Student: The target is an HPt domain-containing protein from Solirubrobacterales. How does the starting binder sit on it?

Target sequence: MALSETPLAQLPDTVQTAIDKLRGEMGGDGPLRMMVGLWVDQLESLLEDLRLGARHGDGGQLAAAAHRLKGTCALLGAHDLRARAAAIELAGLDGLPRTVEEDVDRFAVEARAFARLLESLR

Starting binder: PLEDFEELVKDSKSPKKKIKGYAILIKAAKRKGDIEEVEEVGELLEKVVEQNDIKNEKAKKTAEEALELVRKVREENNN

Predicted complex (target, then binder):
Amino acid sequence: MALSETPLAQLPDTVQTAIDKLRGEMGGDGPLRMMVGLWVDQLESLLEDLRLGARHGDGGQLAAAAHRLKGTCALLGAHDLRARAAAIELAGLDGLPRTVEEDVDRFAVEARAFARLLESLR
Amino acid sequence: PLEDFEELVKDSKSPKKKIKGYAILIKAAKRKGDIEEVEEVGELLEKVVEQNDIKNEKAKKTAEEALELVRKVREENNN
Repeated sequence: MALSETPLAQLPDTVQTAIDKLRGEMGGDGPLRMMVGLWVDQLESLLEDLRLGARHGDGGQLAAAAHRLKGTCALLGAHDLRARAAAIELAGLDGLPRTVEEDVDRFAVEARAFARLLESLR
Repeated sequence: PLEDFEELVKDSKSPKKKIKGYAILIKAAKRKGDIEEVEEVGELLEKVVEQNDIKNEKAKKTAEEALELVRKVREENNN
């Protein structure tokens, strides 16, 4: 089945545009589905790295995980998630604001919601 | 954008998924004419094949086809 026949309409316009572009660049639905699957499979590990980095005050761990999420969110056109990941990355590099655990928790909620929408593309 | 996908593939713990992902990247880089990327990802694929005993026939065929593309790109760049 073509990916356009699932709940793509529930995705932000920038994500739909990015997915259409990636489908062409990757050589079709199969390769796109592979990339989406890798993103979803790795999400919980990266979120745990963020959580532990924030909880333990480990700016390096926090920044590294956030950097990875920033890049992969950018790939999928998830601009709001990318912006939040970028802010968390900077927090890890420049100092940990008192809100860092809350910021990571909020990111995790939104990233998991995005992953649920992507499940129809695997 | 393909650099971000490359990072996803690097982090996979499955040699079979790595082979499939790197093959996709090599083909995409070749379509874009990005010779440096073809070489870079080709080396990554070679390492996966060298470091693992790949028993899956589809994975073996995928790796061989992708590495043949890399060899052709290398030959074209020697002119």

Tutor: All structures and effects on binding here are computed, not measured. The binder's first helix lays Asp4, Phe5, Leu8 and Val9 against a largely nonpolar, helical target surface that includes Met26, Met35, Leu38, Thr72 and Leu75, while its Asp11 pairs with the target's Arg68. From the second helix, Lys17, Lys20 and Ile24 rest on the target's Met34, and Arg31 hydrogen-bonds to the target's backbone. This design is our template until a better one replaces it.

Student: If we change the binder's Ile24 to Leu, should we expect an improvement?

Tutor: No, expect a decline. Leucine keeps the target's Pro31 and Met34 and adds Met26, but the binder's Leu8 loses the target's Leu38. The different branching may disturb the fit farther along.

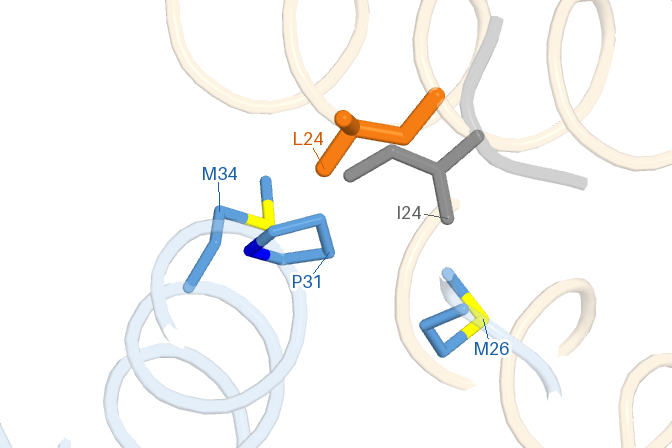
Ile24 to Leu beside the target's Met26, Pro31 and Met34, with the old side chain gray, the new one orange and target residues blue. Each close-up shows one of several predicted models, with close polar atoms joined by dashes; the text goes by what most predictions agree on, which may be fewer bonds.

Student: True or false: Lys17 to Met would outperform the template.

Tutor: False, it is predicted to underperform. Lysine touches the target's Met34 and Leu38 and forms a salt bridge with Asp41. Uncharged methionine keeps only Leu38, and the binder's Leu8 again loses that residue.

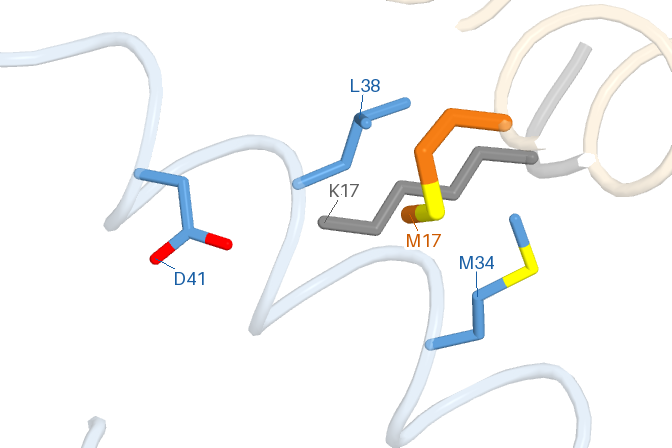
Lys17 to Met, with the target's Met34, Leu38 and Asp41.

Student: Does Lys17 to Glu tend to improve or spoil binding?

Tutor: Neither, in the prediction. Glutamate gives up lysine's contacts and puts a negative charge near the target's negative Asp41. The contacts don't explain this tolerance, but it suggests that the lost salt bridge alone cannot account for methionine's decline.

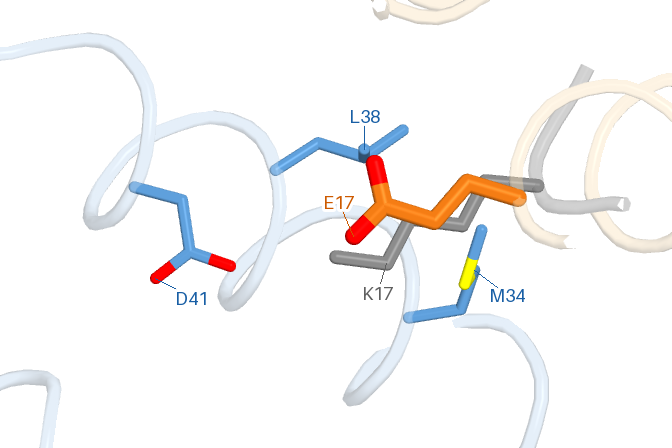
Lys17 to Glu, with the target's Met34, Leu38 and Asp41.

Student: Should we expect Asp11 to Asn to help?

Tutor: Yes, an improvement is expected, and this becomes the template. The salt bridge to the target's Arg68 gives way to simple packing against it. A neutral amide may be cheaper to shield from water, though the contacts leave the cause open.

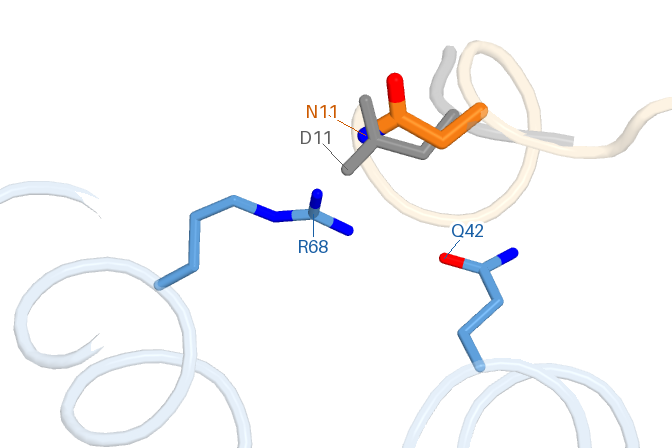
Asp11 to Asn, with the target's Gln42 and Arg68.

Student: True or false: Leu8 to Glu would beat this template.

Tutor: False, it is predicted to do far worse. Leucine nestles against the target's Leu38, Trp39 and Thr72, with a backbone hydrogen bond to Gln42. With glutamate, no reliable binding position emerges, probably because burying a charge there is costly.

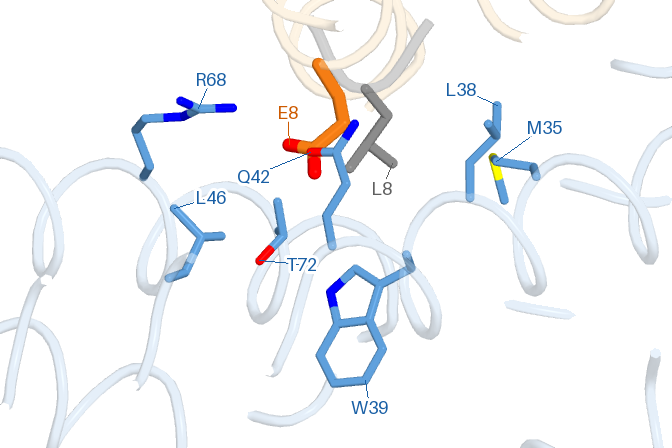
Leu8 to Glu, with target residues including Leu38, Trp39, Gln42 and Thr72.

Student: Does Phe5 to Ala help or hurt?

Tutor: It hurts predicted binding badly. The ring lies against the target's Met26, Met35 and Leu38, and with alanine the binder's placement becomes uncertain. A methyl group is presumably too small to cover that greasy patch.

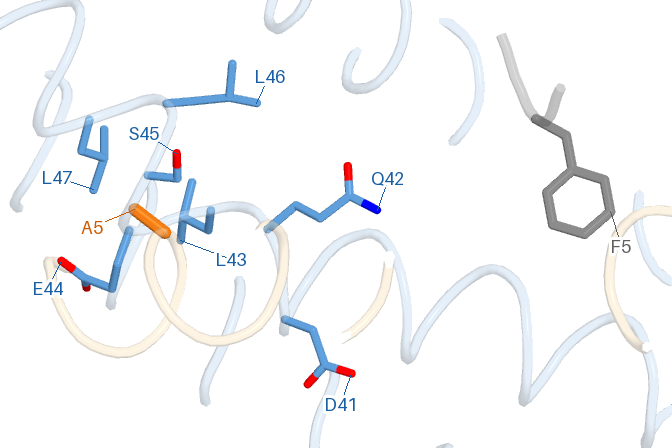
Phe5 to Ala, with the variant laid onto the earlier design's pose and the target's Asp41 through Leu47 drawn.

Student: If we introduce Lys17 to Arg, should the binder improve?

Tutor: No, expect no meaningful change. Arginine, also long and positive, reproduces lysine's contact with the target's Leu38 and its salt bridge to Asp41.

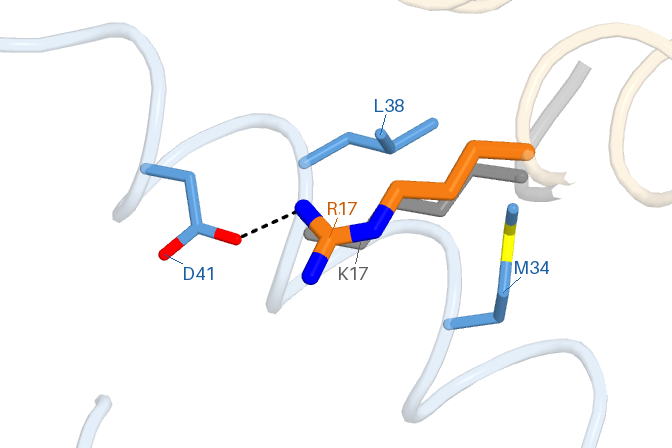
Lys17 to Arg, with the target's Met34, Leu38 and Asp41.

Student: True or false: Ser12 to Ala would outperform the template.

Tutor: True, it is predicted to, and it becomes the template. Either side chain at this loop position only grazes the target's Leu38 and Gln42. Elsewhere, the binder's Phe5 trades Leu38 for the target's Leu22 and Leu75, and its Glu7 reaches Arg68. The benefit may come indirectly, from how the first helix settles.

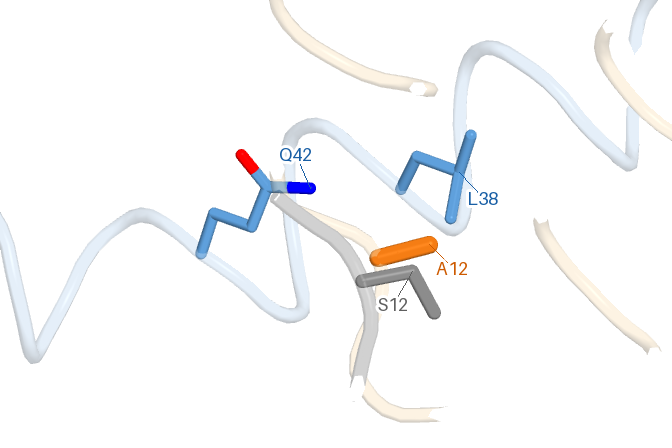
Ser12 to Ala, with the target's Leu38 and Gln42.

Student: Does Leu8 to Pro improve or spoil binding?

Tutor: It seems to do neither in the prediction. Proline keeps the target's Leu38 and Trp39 and touches Gln42, but loses Thr72 and the backbone hydrogen bond. Neighboring contacts rearrange, with the binder's Phe5 gaining the target's Trp39 and Val9 gaining Leu38. Proline usually strains a helix, but this compensation may offset the cost.

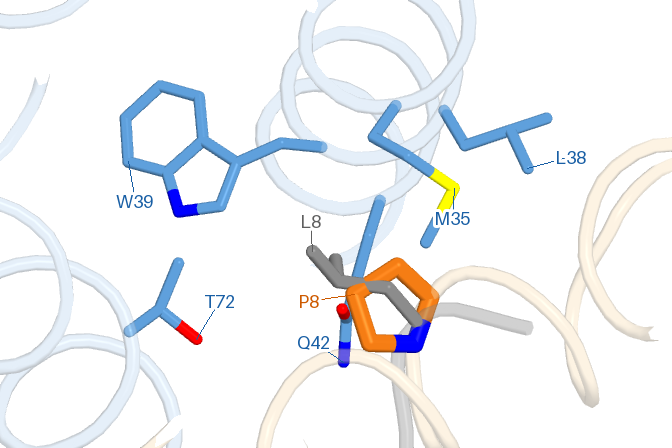
Leu8 to Pro, with the target's Met35, Leu38, Trp39, Gln42 and Thr72.

Student: Should we expect a gain from Leu2 to Pro together with Val9 to Thr?

Tutor: No, expect a steep decline. Leu2 brushes the target's Met26, whereas proline has no lasting contact. Threonine keeps valine's Met35 contact and adds Leu75, but the binder shifts, its Phe5 leaving the target's Leu22 and Met26 and its Leu25 leaving Met35. Either substitution could be responsible.

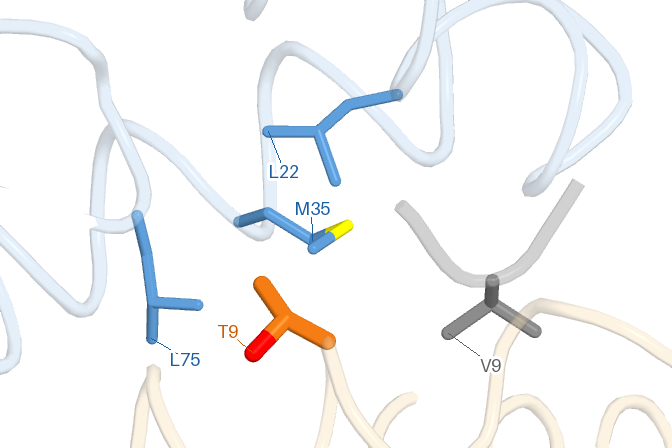
Val9 to Thr, with the old binder laid onto the new pose, beside the target's Leu22, Met35 and Leu75.

Student: True or false: Leu8 to Phe would beat the template.

Tutor: False, it is predicted to fall far behind. Leucine's fit against the target's Leu38, Trp39 and Thr72 gives way to no dependable arrangement. Since compact proline is tolerated, the ring is probably too bulky.

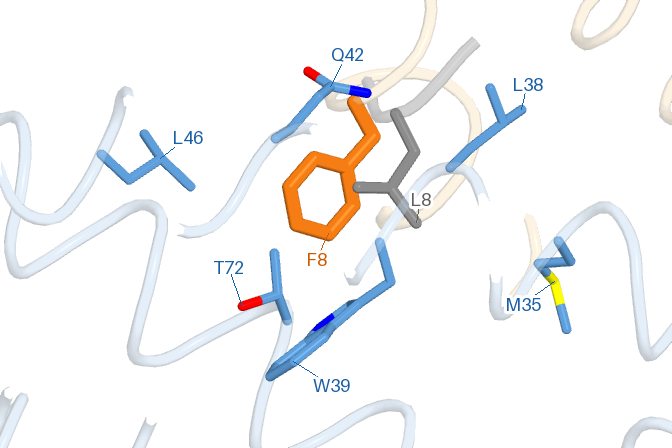
Leu8 to Phe, with target residues including Leu38, Trp39 and Thr72.

Student: Does Asp4 to Val, combined with Lys32 to Ala, help or hurt?

Tutor: The pair improves predicted binding, and both enter the template. Aspartate touches only the target's Gly71, while valine also reaches Thr72 and Leu75, a surface suited to a nonpolar group. Position 32 makes no consistent contact either way. Valine is the more obvious explanation, but neither substitution appears alone.

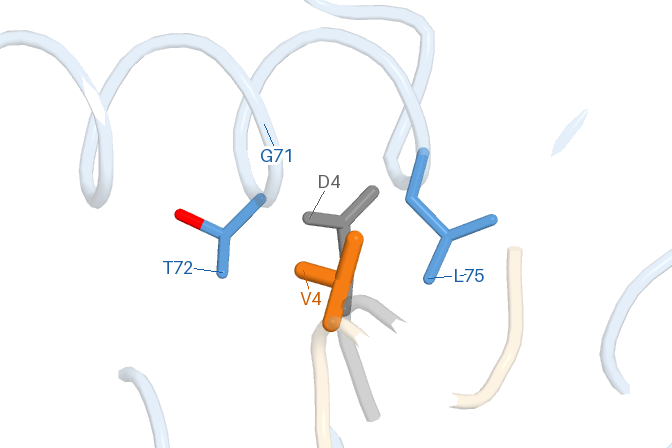
Asp4 to Val, with the target's Gly71, Thr72 and Leu75.

Student: If we pair Asn11 to Thr with Lys17 to Asn, should the binder improve?

Tutor: No, expect a large decline. Where Asn11 skims the target's Gln42 and Arg68, threonine presses on Gln42 and hydrogen-bonds to Arg68, while the binder's Glu7 loses Arg68. Asn17 keeps the target's Met34 but drops the Asp41 salt bridge. Glutamate loses that bridge harmlessly, so it is a doubtful explanation, and we cannot separate the substitutions.

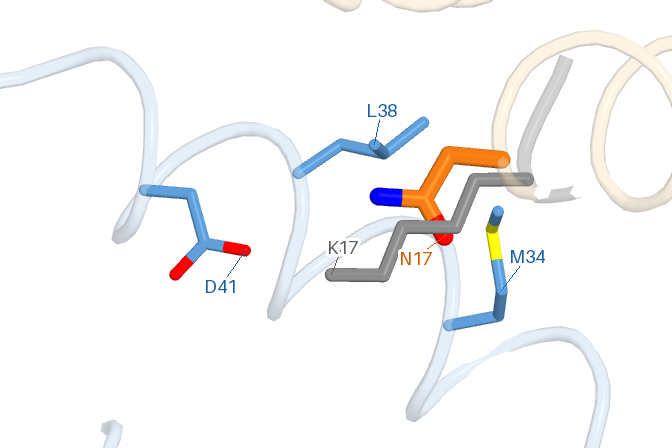
Lys17 to Asn, with the target's Met34, Leu38 and Asp41.

Student: True or false: Leu8 to His plus Val9 to Ala would outperform the template.

Tutor: False, the prediction is far worse. In the template, Leu8 meets the target's Leu38, Trp39 and Gln42, and Val9 meets Met35. The variant has no trustworthy placement. A polar ring at position 8 plausibly fits poorly, though shrinking Val9 may contribute.

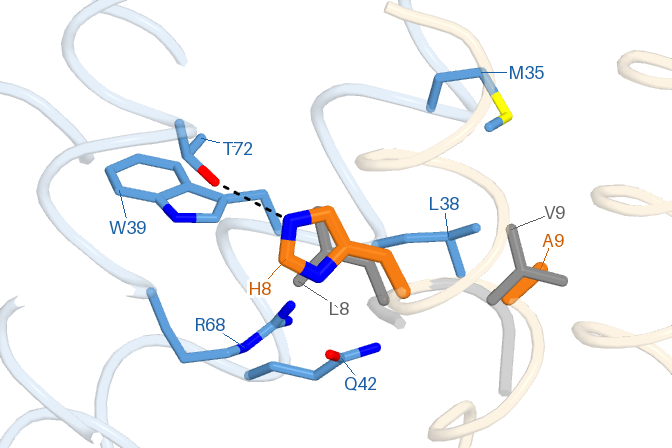
Leu8 to His and Val9 to Ala, with target residues including Met35, Leu38, Trp39 and Gln42.

Student: Does the binder's Arg31 to Gln improve or spoil binding?

Tutor: Neither is expected. Arginine hydrogen-bonds to the backbone of the target's Glu25 and Met26, while the shorter glutamine merely brushes its Gly24. Those bonds apparently add little, perhaps because water can replace them.

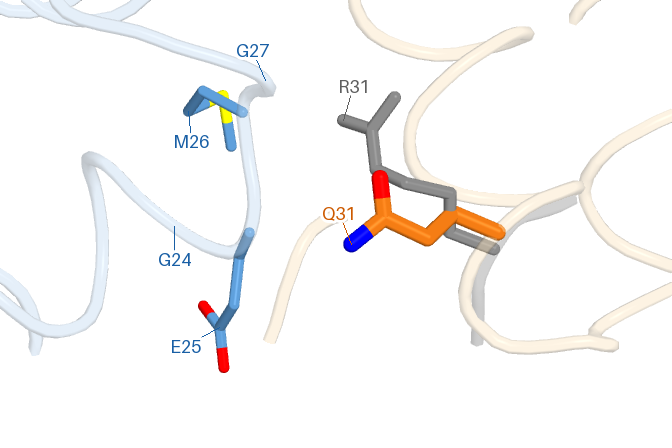
Arg31 to Gln, with the target's Gly24, Glu25, Met26 and Gly27.

Student: Should we expect the binder's Leu25 to Arg to help?

Tutor: No, expect a sharp decline. Leucine rests on the target's Met35, but arginine finds no stable partner. The first helix's contacts also change, with Val4 losing the target's Gly71, Phe5 losing Leu75 and Leu8 losing Trp39, despite new contacts elsewhere. A long, charged side chain probably disrupts this nonpolar packing.

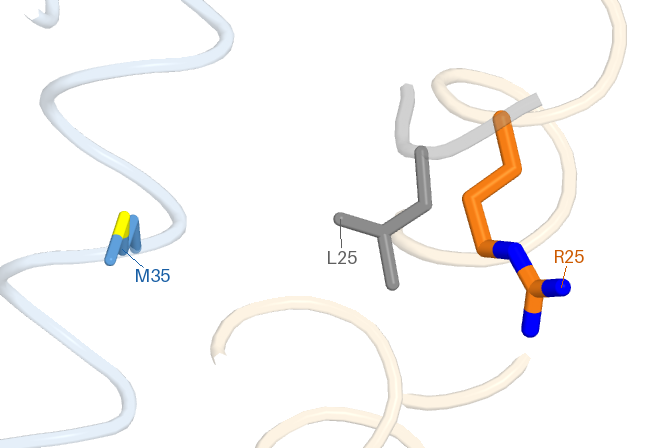
Leu25 to Arg, with the target's Met35.

Student: True or false: Phe5 to Leu would beat the template.

Tutor: True, it is predicted to, so we keep it. Leucine gives up the target's Leu22 but retains Met26, Met35 and Leu75, and the binder's Leu25 now reaches Met26 too. It seems large enough to cover the patch, unlike alanine, while letting the second helix fit more snugly.

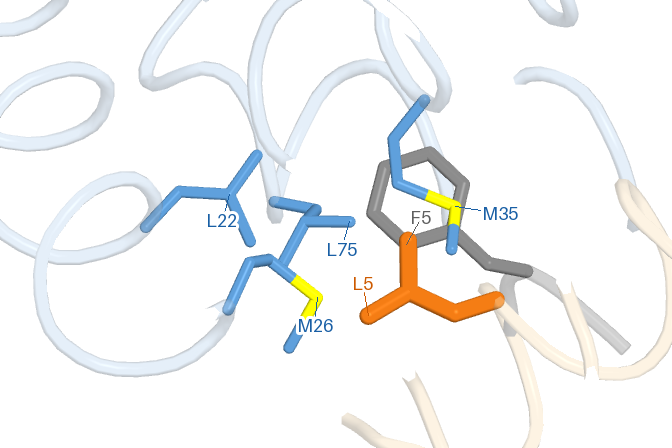
Phe5 to Leu, with the target's Leu22, Met26, Met35 and Leu75.

Student: Which design comes out best overall?

Tutor: The one carrying Asp4 to Val, Phe5 to Leu, Asp11 to Asn, Ser12 to Ala and Lys32 to Ala. It is predicted to bind far better than the start, with a confidently modelled interface.

Final binder: PLEVLEELVKNAKSPKKKIKGYAILIKAAKRAGDIEEVEEVGELLEKVVEQNDIKNEKAKKTAEEALELVRKVREENNN

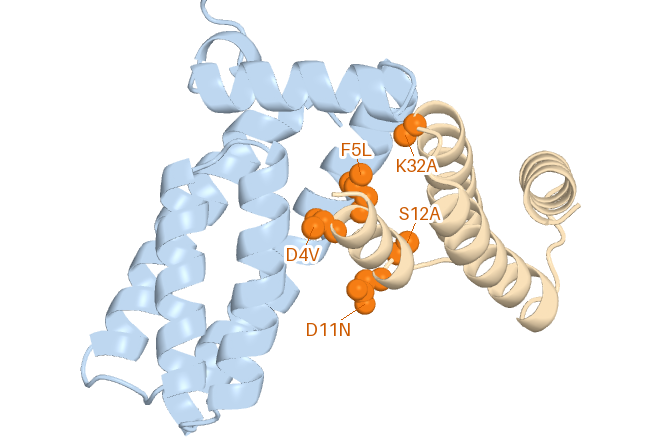
The final complex, with the target pale blue, the binder pale orange and side chains that differ from the start as orange spheres.

Student: What does this target want from a binder?

Tutor: The predictions favor well-fitted, medium-sized nonpolar side chains. Binder Leu5 covers the target's Met26, Met35 and Leu75, and Leu8 sits against Leu38, Trp39 and Thr72. Val9, Ile24 and Leu25 add packing around the target's methionines, with isoleucine preferred to leucine at 24. Val4 suits the target's Gly71 and Thr72, though its gain is shared with Ala32.

Nearby, the predictions favor neutral Asn11 and small Ala12. Polar contacts from positions 17 and 31 look replaceable, although methionine at 17 does worse. What they disfavor most is negative charge or an aromatic ring at position 8, shrinking position 5 to alanine, and arginine at position 25.